# Substitutions in a nanobody against a macro domain protein

The target is a macro domain-containing protein from Myxococcales.

Target sequence: MPTTFVKGDLFEDTKDVPSPRAFAFAADCSGAMDKGIAVAFKKRWPAFAEAYRARAEAGKMQLGDVFMWRDGDVVVYALGIQHGEKKAKVSTLARALETMATRAEGDGVTRITLPRIGAGKGGIDPARVKRVLVETGVVSPVALVVFEQFVRRAPAP

Starting nanobody, numbered sequentially like the target: QVQLVESGGGLVRTGGSLRLSCAASGSDTDVFWFKWYRQAPGLQREWIATILPAGRTRYASSVEGRFTGSRENEETVYLYLNNLEPEDTAVYYCEVYDLVESVDYWGQGTQVTVSS

Modelled complex:
Amino acid sequence: MPTTFVKGDLFEDTKDVPSPRAFAFAADCSGAMDKGIAVAFKKRWPAFAEAYRARAEAGKMQLGDVFMWRDGDVVVYALGIQHGEKKAKVSTLARALETMATRAEGDGVTRITLPRIGAGKGGIDPARVKRVLVETGVVSPVALVVFEQFVRRAPAP
Amino acid sequence: QVQLVESGGGLVRTGGSLRLSCAASGSDTDVFWFKWYRQAPGLQREWIATILPAGRTRYASSVEGRFTGSRENEETVYLYLNNLEPEDTAVYYCEVYDLVESVDYWGQGTQVTVSS
């Protein structure tokens, strides 16, 4: 499935995708969700953040691991890409994305929405991230849709 | 630099089987997409299989069901060629893409010849 790159609001512009609505993000294996896009995921799904933190505190999140959480028609994949202050590796991202895509097929997911990965301190070079996402999509059983430029929409009243 | 060594080619009868291998060596070999290609004389190189870092595989329709790719480790992959036909006669190439350096590496190829 060729990877698609779009602009928009990762959360609001995906309300019409087939159920389950699946999201993924690059997570810290420590369970921390206080930086970057993780803050937006924690705000939107506090129960996911609690489950992820508990898993990380139990020592069950290592680099390359994928944690899946489901609530109704929503699925969230945490990709274990970072571990504290250590620099993230493109090899870790490639393995996590492949593992996620393989698991997503078994989870009944047909499409996964991702934010831009690797932005900010200690992140992975954007060109390498894009290449990994493209190559993963070539062989992925599920569609990967990457929001390159997160544009927040005002929520409906 | 990554160096690639393909092996396992040879002469086999129609219906026979072969196992090709590709071994990579280099300073950062844990991030490789291994791809198999083949090229018959006078034809363009044809993609036949891709093996991802965690072992997921995909095949060209022309070989699906007959060929199986597997990853032994971060540095070695196999391609099992089953139910070979004369049309499978070609030089088989391994390609590795190094995600860190964004560079393609190619092996020298291994000849597969399928006799009737």

Nothing here is measured; all structures and effects on binding are a model's predictions.

## D30S, G55Y, R56G and L99V

The model's output for this mutant is impaired binding. In the parent, the binder's CDR1 residue D30 makes a backbone hydrogen bond to target R95, while G55 and R56 in CDR2 make others to target E98. R56 also forms a salt bridge with target E105, which glycine cannot supply. L99, in CDR3, only grazes the target. The mutant has no reliable pose, so the loss cannot be traced to one substitution.

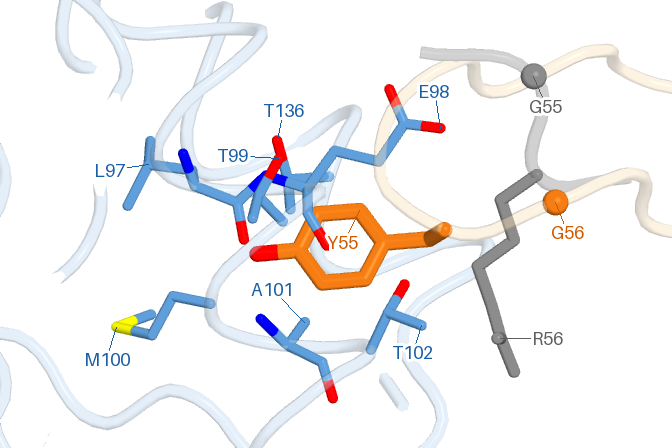
G55Y and R56G, overlaid on the parent's pose near target E98, A101 and T102, with old side chains gray, new ones orange and target residues blue. Only one of the repeated predictions is pictured each time, with dashes for its possible hydrogen bonds; the text follows the consensus of the predictions, so the two can differ.

## W33Y, L52F, P53D and Y97R

This mutant's predicted grip on the target loosens. The parent's W33 rests against target E135, L52 against E98 and V139, and Y97 hydrogen-bonds to R131. The new complex is too uncertain to read, but charge repulsion is a possible cause: D53 would lie near target E98, and R97 near target R131.

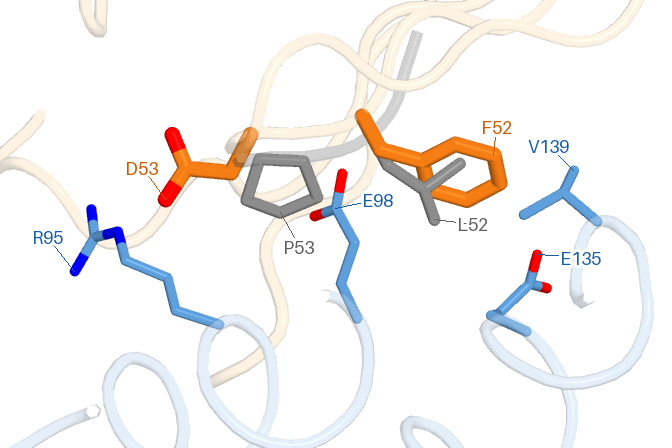
L52F and P53D, overlaid on the parent's pose beside target R95, E98, E135 and V139.

## G55E

The takeaway for G55E is that predicted binding deteriorates. No dependable pose emerges. Since the binder's G55 bonds to target E98 through its backbone, the CDR2 loop may need a conformation that glycine adopts most easily. Placing one carboxylate beside another could add to the cost.

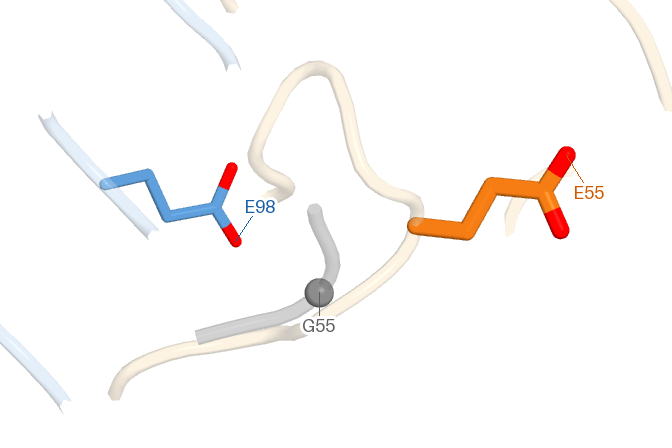
G55E beside target E98.

## S102Y

With S102Y, the computed affinity falls. The binder's S102, in CDR3, has no persistent contact to lose, and the tyrosine mutant cannot be placed with confidence. The contacts leave this result unexplained.

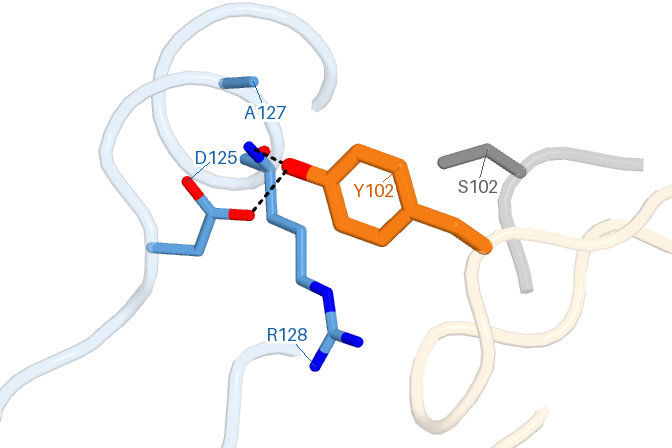
S102Y near target D125, A127 and R128.

## D30S, R56W, Y97F and V100T

Carrying these substitutions, the binder is predicted to bind less well than the parent. Tryptophan cannot reproduce the salt bridge from R56 to target E105, and phenylalanine lacks the hydroxyl with which Y97 can bond to target R131. Either might matter, but the pose is again unresolved.

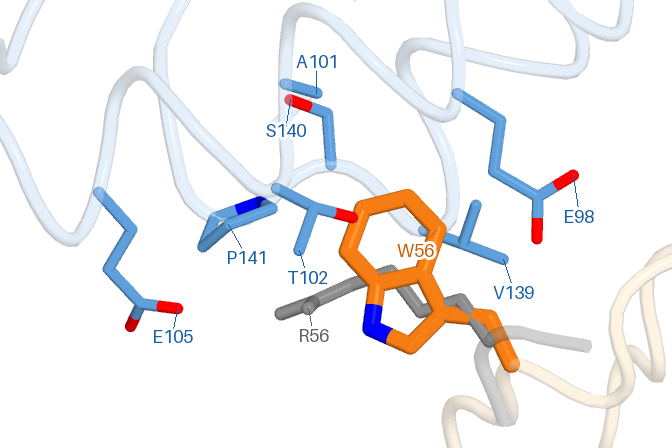
R56W near target E98, E105, V139 and P141.

## Y97T

One would expect the Y97T mutant to bind about as tightly as the parent. The short threonine gives up tyrosine's hydrogen bond and packing with target R131. Meanwhile, the binder's D104 gains a salt bridge to that arginine and R56 settles against target V139, which may compensate. The parent is retained.

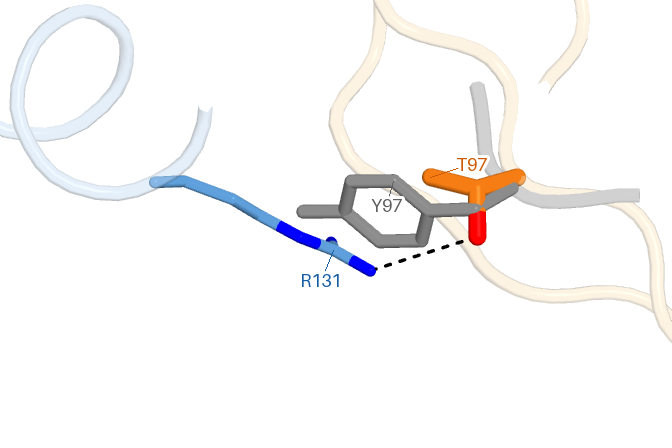
Y97T beside target R131.

## A54I, G55Y, R58S and L99I

For this mutant, the model reports impaired binding and no trustworthy pose. Bulky side chains replace the binder's A54 and G55, whose backbones bond to target E98, and may crowd the loop. Serine is also probably too short to copy R58's hydrogen bond to the backbone of target V138.

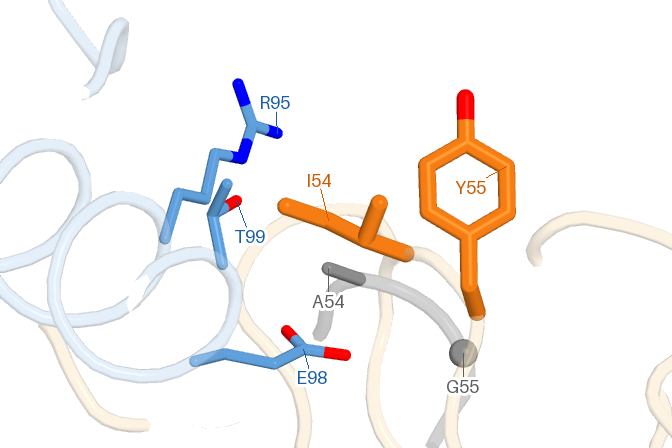
A54I and G55Y near target R95, E98 and T99.

## P53V, R56K, V100D and S102G

The modelled grip of this mutant tightens greatly. The binder's V100 offered only a backbone hydrogen bond to target R128. D100 keeps it, packs against target K89, and adds hydrogen bonds to S91 and to the backbone of V90 and S91. These residues begin a helix, where exposed backbone NH groups suit a carboxylate.

In CDR2, V53 lies against target A94 and R95 and bonds to E98 through its backbone, where proline scarcely made contact. K56 preserves the salt bridge to target E105. G102 just brushes target R128, and the framework residue E74 loses its salt bridge to target R95. The aspartate is an attractive explanation, though no substitution is tested alone. This mutant becomes the parent.

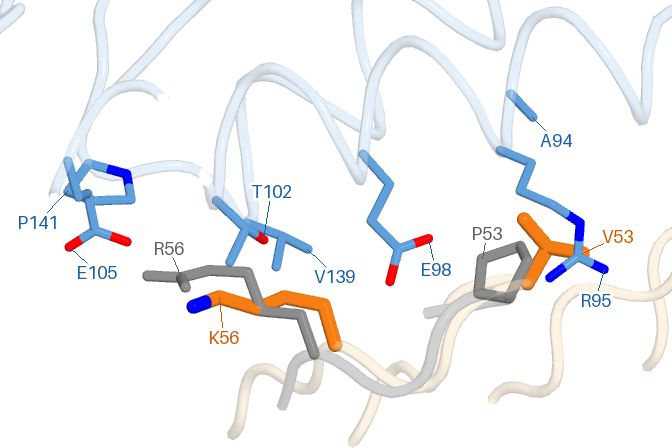
R56K and P53V near target A94, R95, E98, E105 and V139.

## D30L, G55R, Y97N and D104N

Here the takeaway is that predicted binding deteriorates sharply. L30 and R55 lose the backbone hydrogen bonds to target R95 and E98, and the neighboring K56 also lets go of E98. In CDR3, the two asparagines give up Y97's packing and D104's salt bridge with target R131. Weakening several loops at once probably accounts for the size of the loss.

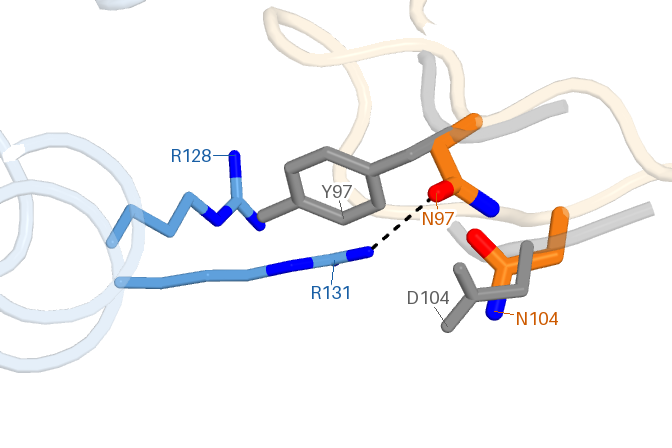
Y97N and D104N near target R128 and R131.

## D30G

With D30G, the predicted affinity rises. The contacts do not show why: G30 loses the backbone hydrogen bond to target R95, and although the binder's K56 gains packing on target S140, W33 and V53 each lose a contact. Glycine may let CDR1 relax, and it also eases a close approach between the binder's K35 and target R131, both positive. D30G is carried forward.

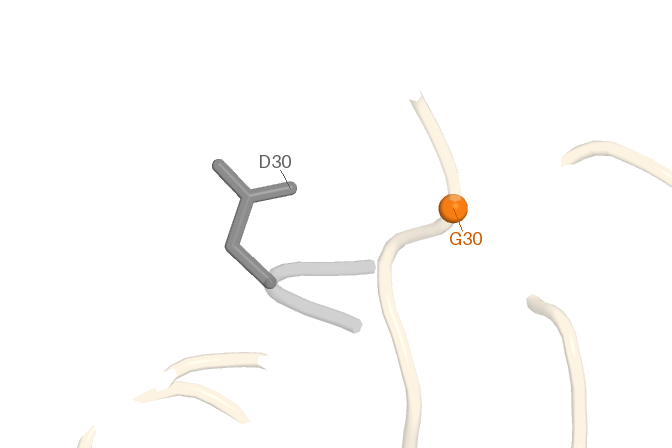
D30G, with the parent overlaid on the new pose and no target residue near enough to draw.

## V53P, R58G and G102W

Carrying these substitutions, the binder improves on the parent in predicted binding. Restoring P53 sacrifices valine's contacts with target R95 and E98, and G58 surrenders arginine's hold on target V138 and V139. W102, however, packs against target V90, R128 and R131, where glycine offered almost nothing.

An indole ring suits both valine and the flat faces of arginines, so it plausibly outweighs the losses, although its effect is not isolated. Given the earlier S102Y result, an aromatic ring alone is not enough; ring type or the surrounding sequence may matter. This mutant becomes the parent.

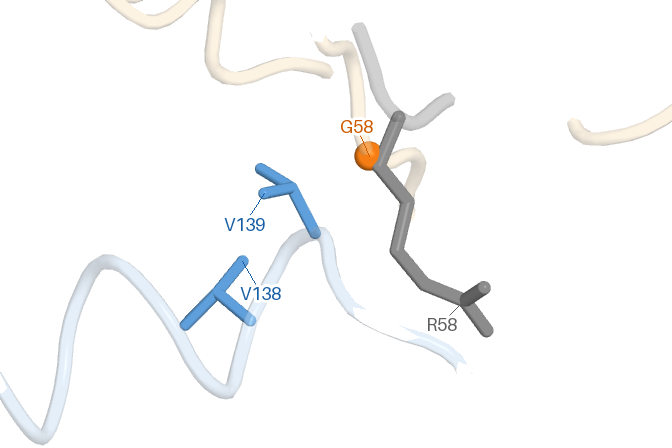
R58G beside target V138 and V139.

## T57V, G58L and D100V

One would expect this mutant to bind far more weakly than the parent. V100 finds contacts with target V90, R128 and R131, but cannot keep aspartate's hydrogen bonds to V90 and S91 or its salt bridge, in this parent, with K89. The pose shifts, while V57 and L58 offer little contact. This supports a role for D100 as an anchor.

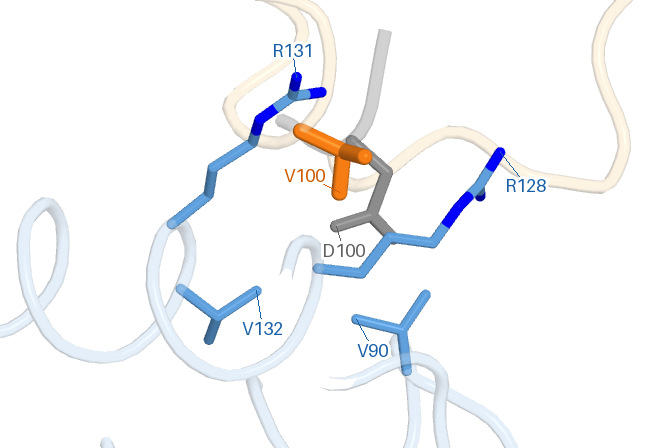
D100V near target V90, R128, R131 and V132, with the parent overlaid on the new pose.

## V31Y, T50V, K56H and G58R

The model's output here is severely impaired binding. H56 hydrogen-bonds to target T102 but loses lysine's backbone bond to E98 and salt bridge to E105, perhaps because histidine is shorter and mostly uncharged. V50 draws away from target V139, and the binder's W47 leaves target V138. Y31 keeps valine's partners, and R58's renewed packing on target V138 and V139 does not rescue the mutant.

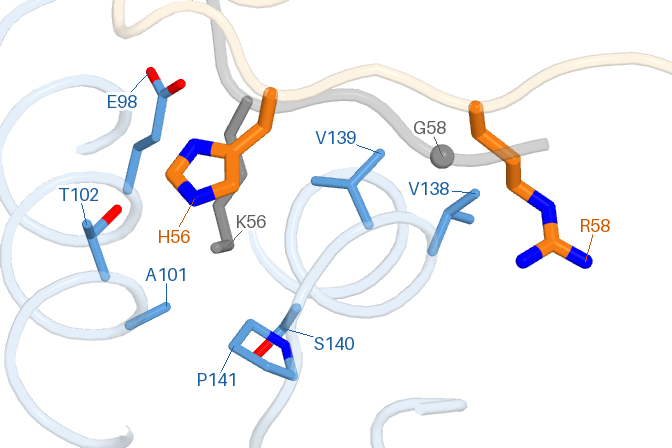
K56H and G58R near target E98, T102, V138 and V139.

## G55L, G58P, Y97F and L99Y

This mutant's computed grip loosens markedly, although every new side chain finds a partner. L55 packs around target E98 and T102, P58 meets V139, F97 meets R131, and Y99 hydrogen-bonds to E135. Yet position 55 loses its backbone bond to target E98, the pose moves, and the binder's W33 leaves target R131 and V132. The added bulk appears to displace better interactions.

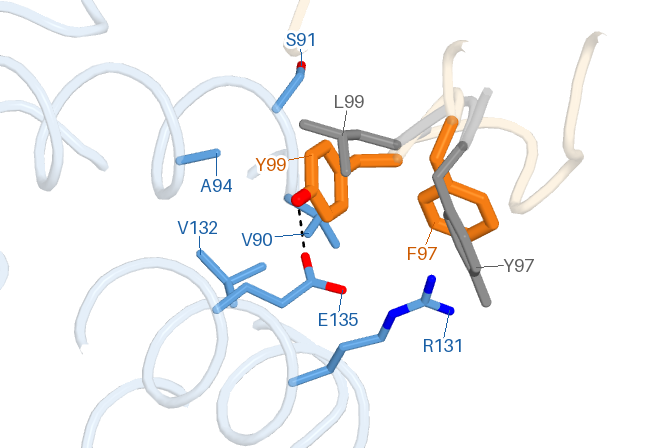
L99Y and Y97F near target V90, A94, R131, V132 and E135.

## T57L, G58I, L99I and W102Q

The takeaway for this mutant is a steep decline in predicted binding. Q102 hydrogen-bonds to the backbone of target R128 but lacks tryptophan's packing on V90 and R131. L57 makes no lasting contact. Extra packing by I58 and I99, and new salt bridges from the binder's E95 and D104 to target R131, fail to compensate, consistent with the indole being valuable.

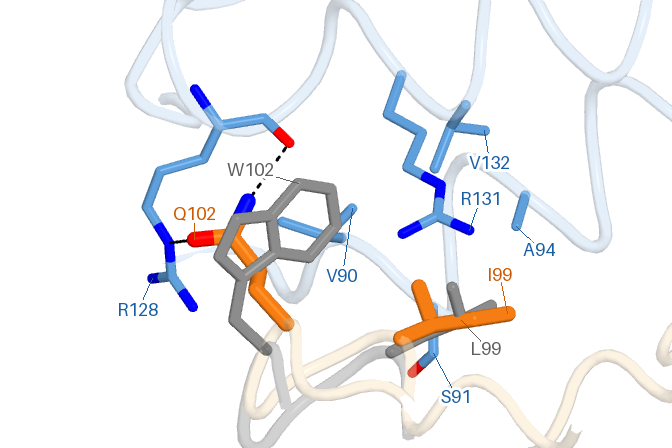
L99I and W102Q near target V90, S91, A94, R128 and R131.

## W33N, A54K and L99V

With these substitutions, the modelled affinity falls a long way. The binder's W33 spans target R131, V132 and E135, whereas the small, polar N33 only skims E135. K54 keeps the backbone bond to target E98 and V99 adds packing on target V90, but W102 loses its own contact with V90. Loss of the broad W33 surface is a likely cause, though not an isolated one.

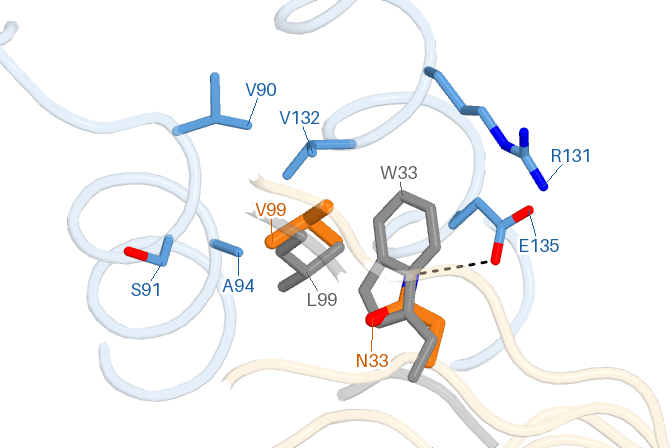
L99V and W33N near target V90, S91, R131, V132 and E135.

## The final design and what the target favors

The best design is the parent produced by V53P, R58G and G102W. It differs from the start by D30G, R56K, R58G, V100D and S102W, has a confidently modelled interface, and is predicted to bind far better.

Final sequence: QVQLVESGGGLVRTGGSLRLSCAASGSDTGVFWFKWYRQAPGLQREWIATILPAGKTGYASSVEGRFTGSRENEETVYLYLNNLEPEDTAVYYCEVYDLDEWVDYWGQGTQVTVSS

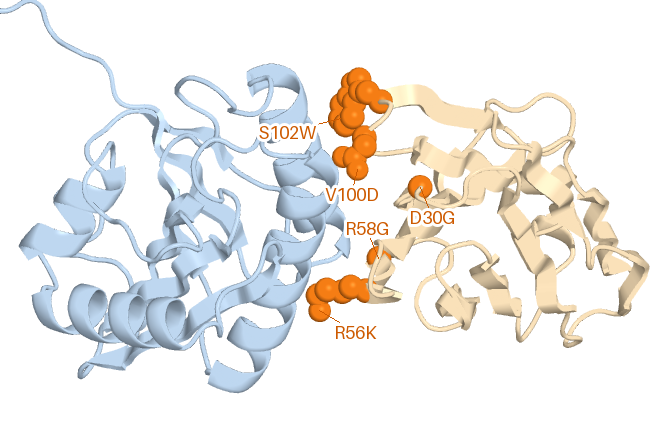
The final complex, with the target pale blue, the binder pale orange and side chains that differ from the start shown as orange spheres.

On this largely helical surface, the predictions favor an aspartate at binder position 100 to engage target K89, V90 and S91. They favor tryptophan at 33, across target R131, V132 and E135, and at 102, against target V90, R128 and R131. In CDR2, they favor small residues at 54 and 55 whose backbones bond to target E98, followed by a long, positive side chain at 56 that reaches E105. The binder's W47, T50 and L52 cover target V138 and V139, and E74 again pairs with target R95. Glycine is favored over aspartate at 30 and tolerated at 58.

The predictions argue against replacing G55, shrinking either tryptophan, or removing the charge at 56 or 100. Most of this evidence comes from combined substitutions, but it repeatedly suggests that added packing does not repay the loss of these anchors.